User: What surface of this bacterial DUF985 domain-containing protein does the 80-residue minibinder cover?

Target: MKNYEKIIKTLGLEPHPEGGYFKETYRSDLLISKEGLKNIYSGSRCASTFAYFILTNDQPKSFLHQLKSDEMFHLYDGGPLDVLLLYPNGDGAIQTLGKDLEKGERPQTLIPKGTWFGALLNRSASYALIGCTVSPGFEFEDFTLEVPEDLKAKYSDFSEMIESLTFKK

Starting binder: MAAEYVLREIRSARSPRELAPVALVLRRLINGDVSDEVLSFLDPEEVRRFRSVAEGMSGEELVEAFFEAFKRFYELQRSQ

Structure prediction before any mutation:
Amino acid sequence: MKNYEKIIKTLGLEPHPEGGYFKETYRSDLLISKEGLKNIYSGSRCASTFAYFILTNDQPKSFLHQLKSDEMFHLYDGGPLDVLLLYPNGDGAIQTLGKDLEKGERPQTLIPKGTWFGALLNRSASYALIGCTVSPGFEFEDFTLEVPEDLKAKYSDFSEMIESLTFKK
Amino acid sequence: MAAEYVLREIRSARSPRELAPVALVLRRLINGDVSDEVLSFLDPEEVRRFRSVAEGMSGEELVEAFFEAFKRFYELQRSQ
Repeated sequence: MKNYEKIIKTLGLEPHPEGGYFKETYRSDLLISKEGLKNIYSGSRCASTFAYFILTNDQPKSFLHQLKSDEMFHLYDGGPLDVLLLYPNGDGAIQTLGKDLEKGERPQTLIPKGTWFGALLNRSASYALIGCTVSPGFEFEDFTLEVPEDLKAKYSDFSEMIESLTFKK
Repeated sequence: MAAEYVLREIRSARSPRELAPVALVLRRLINGDVSDEVLSFLDPEEVRRFRSVAEGMSGEELVEAFFEAFKRFYELQRSQ
């Protein structure tokens, strides 16, 4: 039995269409009205949602996507996990979610709203178990998977990783 | 029609486990990044069935269906 199979079973994680395994574990009962959200969203949103997500060495990718809300990745076990961040202002970065602080790894990665982001499990890792916090809380209509045609041109320093993490065809 | 059949199966799935065969077959046909090992943990009859049907779908139809599977997954998570 692979070491991450026990984690998946114990936490009740379910196969995710993007790959890996996922479970939303918390959805706040505090609702913020559309007006309280400055009419940026299509309706009300709860204050926050939280999930487990696990990437494994046989499903090592989280494809590039964009979310209307802020998200934070929290490393709970395993890693490292490389997170590609393509910020709205045109800058990009790769931040390594991991425990080796001396190497610049961090166990938290902020993904500001409107960022195109994806992730790739480091080849040295068997898995990465992460927490995903989304504020205001996740609704599917806030999520976009269709990568713009010009993304590689706009973030040319990251072309190869963009190509690798783009859901295509 | 293959695309209509696949979309109906996605929309009628009652759990993430029930959804997984069609979703992962679609992902494999689109990107090729789902291994035989990953598929071997799914119901082999379901994997074979969806492979057969999805072979008749265009790339655009496959991507549309996969997006519907993504949406359905989050709906099912909310119902648990």

Model: It covers the target's strands and loops around His16, Pro17 and Phe22, extending to Phe140 and Phe167, mainly using its second and fifth helices. All structures and binding effects here are predictions, not experimental findings.

User: The first trial changes binder Asp33 to Met, in a loop grazing target Asp58, Lys61 and Phe63. Is it correct to say the variant outperforms the start?

Model: No, predicted binding is on par, so the start remains the current lead. Met33 meets target Phe63 while binder Arg27 leaves it, perhaps an even trade.

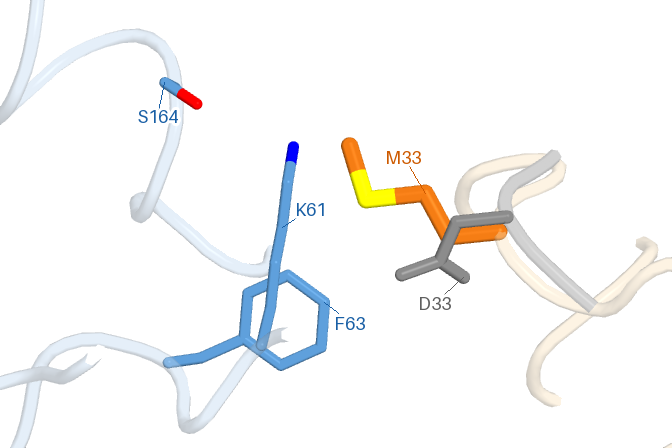
Asp33 to Met near target Lys61 and Phe63, with the old side chain gray, the new orange and target residues blue. Dashes in these pictures mark polar contacts in a single prediction; the discussion ignores those that don't recur across predictions.

User: What are binder Ala23 to Gln and Val63 to Gly likely to do? Ala23 rests on target Pro17, and Val63 brushes Lys168.

Model: Likely diminish binding. Gln23 keeps target Pro17, Gly63 makes no lasting contact, and binder Arg27 loses target Glu18. Crowding by glutamine or helix loosening by glycine could be responsible.

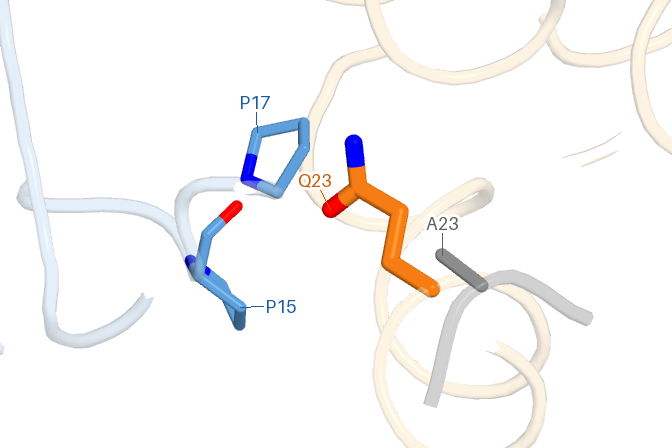
Ala23 to Gln beside target Pro15 and Pro17.

User: Any penalty from binder Phe41 to Met with Arg78 to Asn? Phe41 skims target Glu5; Arg78 forms a salt bridge with Glu139 but lies against the like-charged target Arg27.

Model: None predicted, and no bonus either. Met41 stays peripheral, while Asn78 hydrogen-bonds to target Arg27, possibly offsetting the lost bridge.

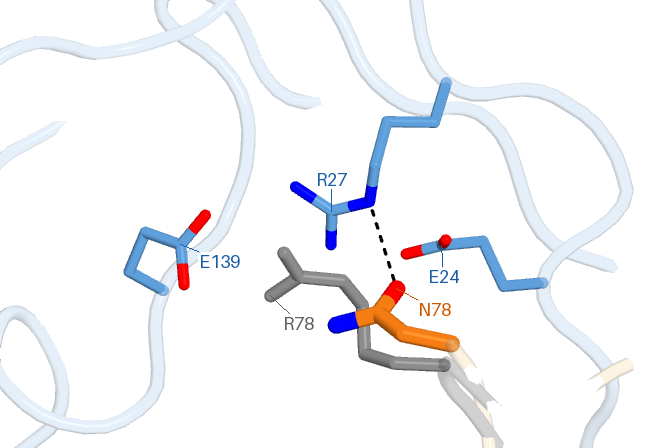
Arg78 to Asn near target Arg27 and Glu139.

User: Do binder Val6 to Ala and Phe73 to Tyr outperform the current lead? Val6 has no regular partner; Phe73 sits against target His16, Pro17 and Phe22.

Model: No, the pair is predicted to underperform. Tyr73 loses target Phe22, so its hydroxyl may fit poorly, though Ala6 could also affect the fold.

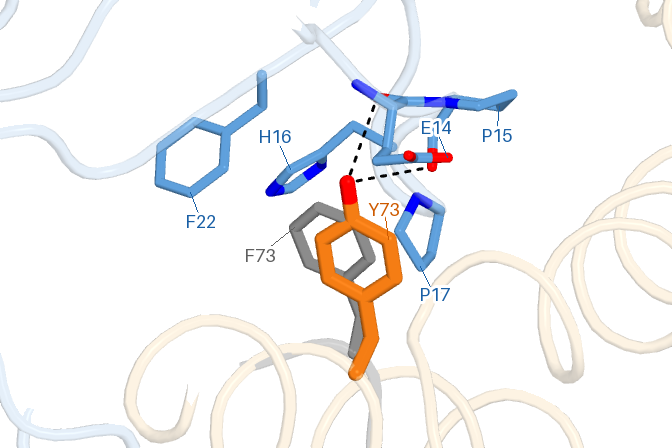
Phe73 to Tyr by target His16, Pro17 and Phe22.

User: What about binder Glu37 to Trp with Phe73 to Asn? Glu37 pairs with target Lys2 near Asp58, and Phe73 occupies that same ring cluster.

Model: They likely diminish binding greatly, and no reliable pose emerges. Losing the salt bridge, the aromatic ring or both could explain it.

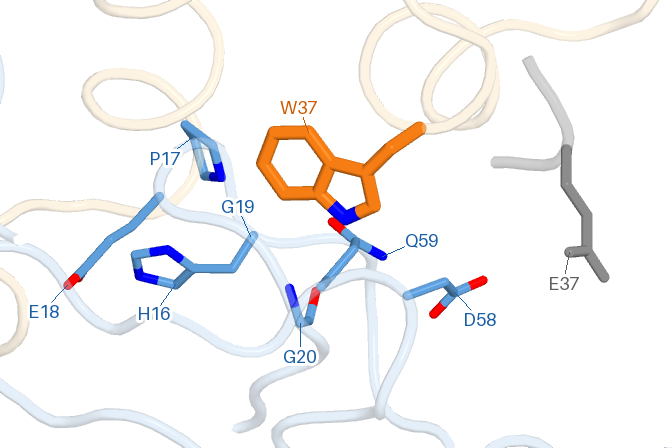
Glu37 to Trp, laid onto the earlier pose, near target Asp58 and Gln59.

User: Any penalty from binder Arg17 to Tyr and Gln77 to Lys? Arg17 bridges to target Glu14; Gln77 touches Phe22 and hydrogen-bonds to Glu24's backbone.

Model: Yes, a predicted penalty. Tyr17 hydrogen-bonds to target Glu14 and Lys77 takes over the salt bridge, abandoning glutamine's partners. The new pairing apparently doesn't repay those losses.

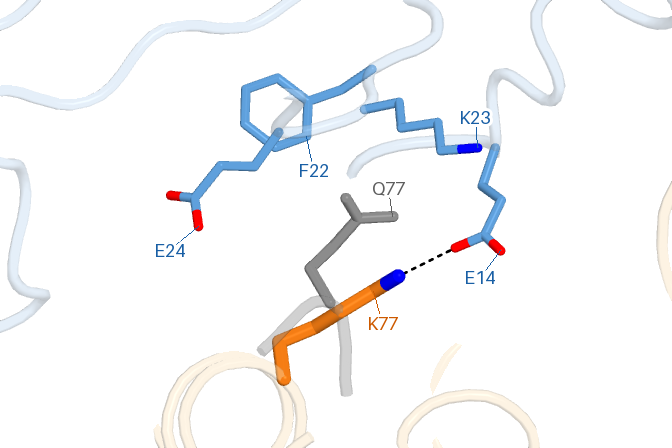
Gln77 to Lys near target Glu14, Phe22 and Glu24.

User: Do binder Phe67 to Arg and Tyr74 to Pro beat the current lead? Phe67 grazes target Phe140; Tyr74 hydrogen-bonds to His16 and nestles among Phe22, Phe138 and Phe140.

Model: No, predicted binding is far worse, with no dependable placement. Proline removes the ring and probably disrupts the helix, while arginine brings charge to a greasy patch; their effects can't be separated.

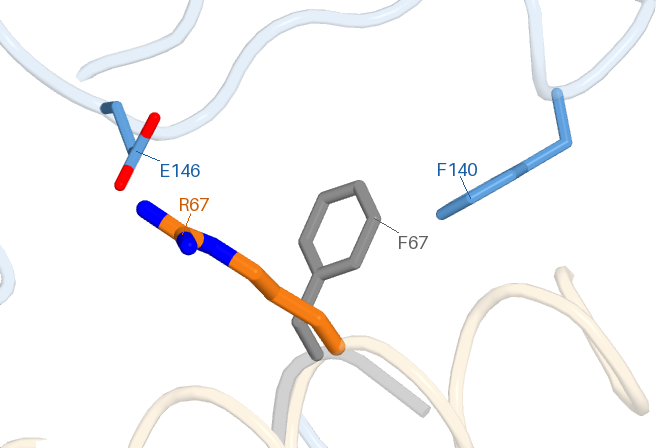
Phe67 to Arg, laid onto the earlier pose, near target Phe140 and Glu146.

User: What are binder Asn31 to Ile and Gln77 to Trp likely to do? Asn31 touches target Phe167, and Gln77 holds Phe22 and Glu24.

Model: Likely diminish binding. The pose is too uncertain to read, though both mutations put largely nonpolar groups where amides may be preferred.

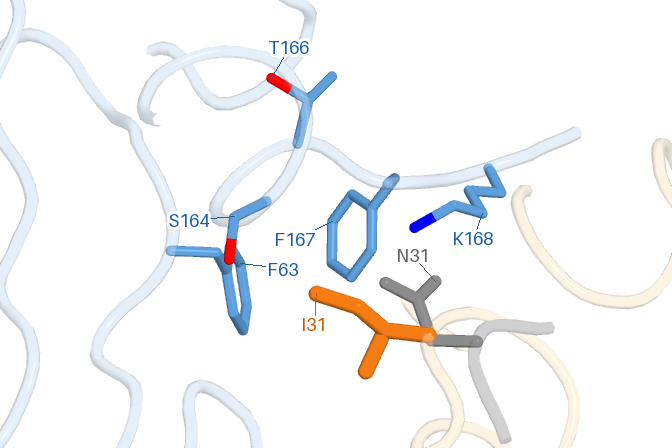
Asn31 to Ile near target Phe63 and Phe167.

User: Any penalty from binder Arg78 to Leu alone, at the site between target Arg27 and Glu139?

Model: Yes, a modelled penalty. Leu78 touches target Arg27 but forms neither arginine's salt bridge nor asparagine's hydrogen bond, suggesting this charged patch wants a polar partner.

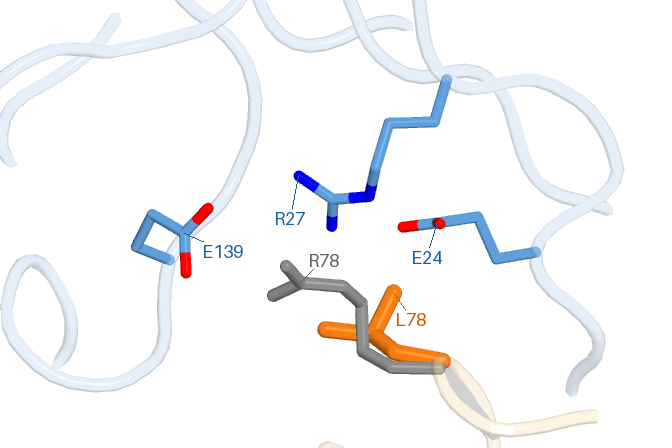
Arg78 to Leu near target Arg27 and Glu139.

User: Do binder Leu24 to Tyr and Val63 to Tyr outperform the current lead? Leu24 lightly touches target His16, Pro17 and Gln59, and Val63 skims Lys168.

Model: Yes, by a large predicted margin, and this becomes the current lead. Tyr63 lies against target Phe167 and Lys169, and binder Arg27 gains hydrogen bonds to target Gln59 and Pro17's backbone. Tyr24 shows no consistent contact in this prediction. Larger rings may fill spare room, but neither earns the credit alone.

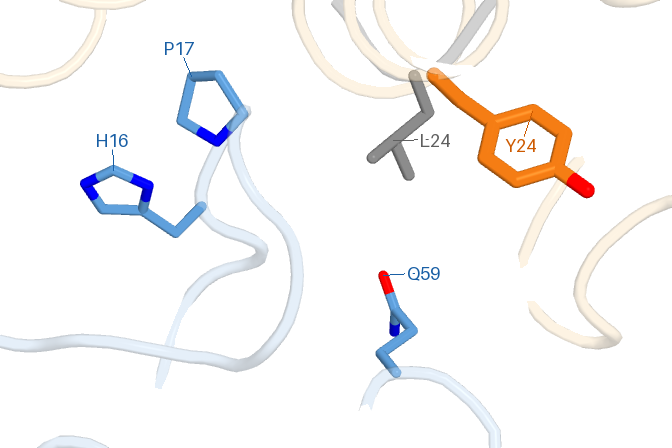
Leu24 to Tyr near target His16, Pro17 and Gln59.

User: What is binder Asn31 to Tyr likely to do? Asn31 now just brushes target Phe63 and Thr166 through Lys168.

Model: Likely diminish binding. Tyr31 reaches target Phe63 and Thr166, but binder Phe66 loses target Phe167, and binder Tyr74 loosens against target His16. The extra bulk may displace better contacts.

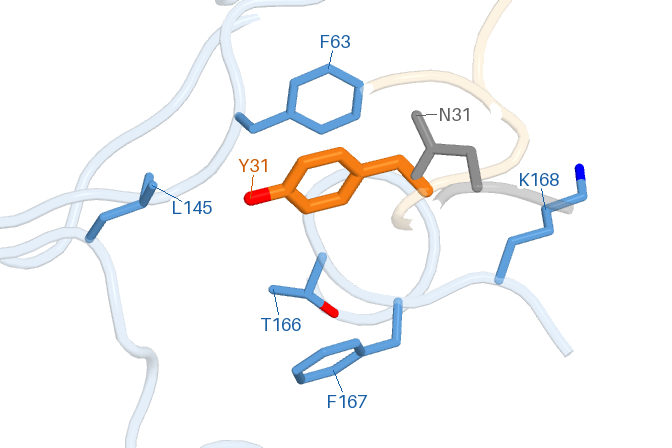
Asn31 to Tyr near target Phe63, Thr166 and Phe167.

User: Any penalty from binder Leu19 to Phe and Tyr74 to Trp? Leu19 grazes target Pro17; Tyr74 contacts His16, Phe22, Phe138 and Phe140.

Model: None predicted, nor any bonus, so neither is kept. Phe19 settles on target Pro17, while Trp74 trades His16 and Phe22 for Glu139. Gains and losses may cancel.

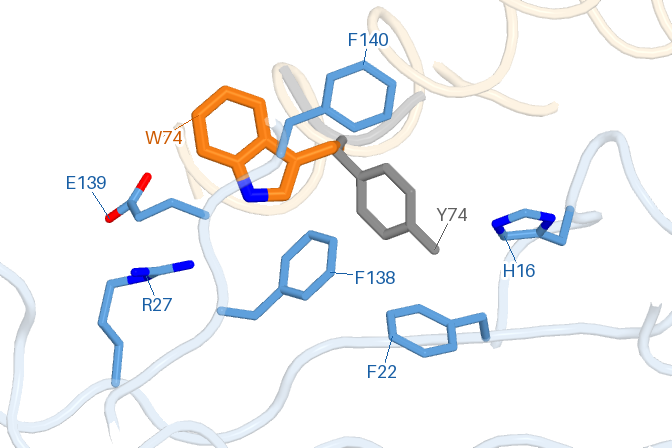
Tyr74 to Trp among target His16, Phe22, Phe138 and Phe140.

User: Does binder Ala23 to Ser, against target Pro17, outperform the current lead?

Model: Yes, predicted binding improves, and Ser23 is carried forward. It still touches target Pro17, and binder Phe70 gains target Phe167. No new hydrogen bond appears, so the contacts don't clearly explain the gain.

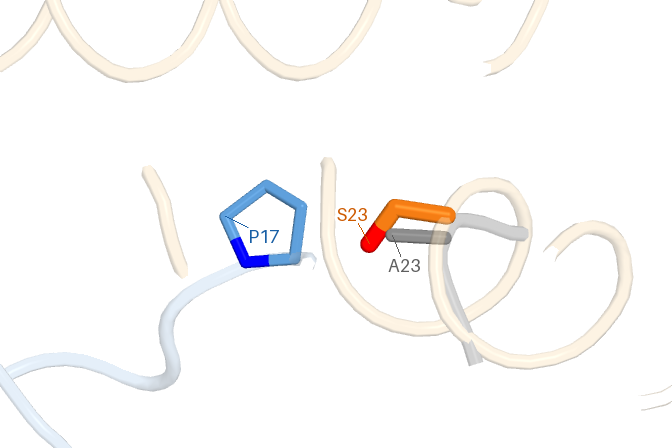
Ala23 to Ser beside target Pro17.

User: What is binder Tyr24 to His likely to do? In the current lead, Tyr24 touches target Pro15 and Pro17 and hydrogen-bonds to Gln59 and His16's backbone.

Model: Likely diminish binding. His24 holds none of those partners, and binder Arg27 and Asn31 lose target Phe167. Histidine is probably too short to span the site.

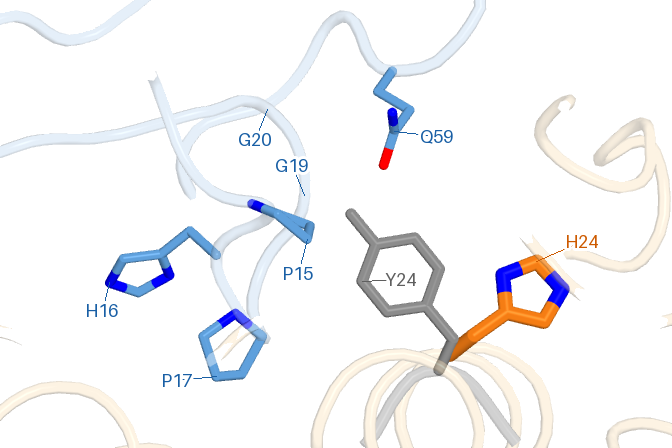
Tyr24 to His near target Pro15, His16, Pro17 and Gln59.

User: Any penalty from binder Phe70 to Tyr with Gln80 to Arg? Phe70 is surrounded by target His16 through Glu18, Phe140, Phe143, Leu145 and Phe167; Gln80 skims Glu14.

Model: No predicted penalty or bonus, and the current lead stands. Tyr70 keeps those neighbours and hydrogen-bonds to target Glu18, perhaps merely repaying the cost of burying a hydroxyl. Arg80 finds no stable partner.

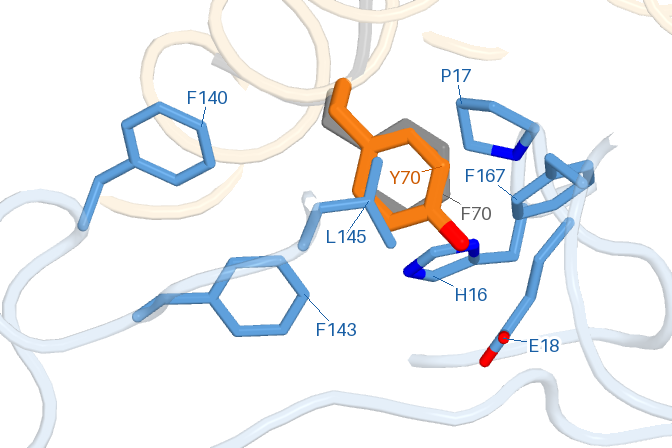
Phe70 to Tyr among target Glu18, Phe140, Phe143 and Phe167.

User: Do binder Phe67 to Leu and Phe70 to Leu outperform the current lead? Phe67 now touches target Phe140 and Leu145, beside Phe70's pocket.

Model: Yes, predicted binding improves, and both are kept. Leu67 retains target Leu145, and Leu70 retains Pro17, Glu18, Phe140 and Phe143. Binder Phe66 gains target Glu18, and binder Asn31 and Asp33 reach target Phe63. Smaller side chains may let the helices seat better.

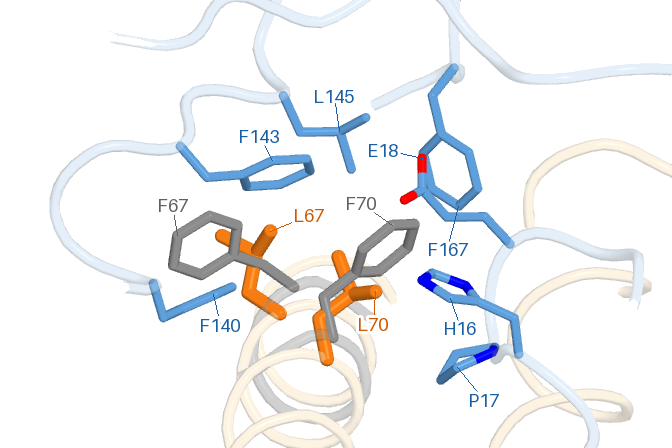
Phe67 to Leu and Phe70 to Leu near target Pro17, Phe140, Phe143 and Leu145.

User: Which design is best overall?

Model: That last one, carrying Ser23, Tyr24, Tyr63, Leu67 and Leu70. It is predicted to bind far better than the start, with a confidently modelled interface.

Final binder: MAAEYVLREIRSARSPRELAPVSYVLRRLINGDVSDEVLSFLDPEEVRRFRSVAEGMSGEELYEAFLEALKRFYELQRSQ

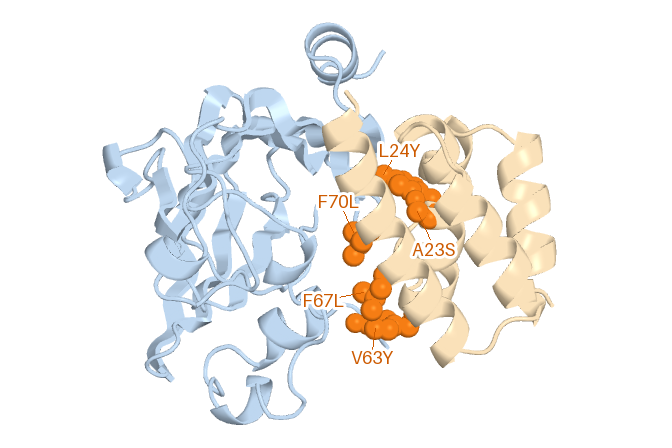
The final complex, with the target pale blue, the binder pale orange and changed side chains as orange spheres.

User: So what does this target want from a binder?

Model: The predictions favor a hydrophobic fifth helix: binder Phe66, Leu67 and Leu70 over the patch spanning target Pro17, Phe140 and Leu145, aromatic rings at binder 73 and 74 by target His16 and Phe22, and binder Tyr63 against target Phe167.

On the binder's second helix, they favor small Ser23, a tyrosine at 24 reaching target Gln59, Arg27 for hydrogen bonding, and compact Asn31. At the rim, they favor keeping binder Gln77 and a polar residue at 78.

They disfavor His24, Tyr31 and Leu78 in the binder, each tested alone. Glycine or proline in the fifth helix and replacements for Phe73 also look risky, though that evidence comes only from paired mutations.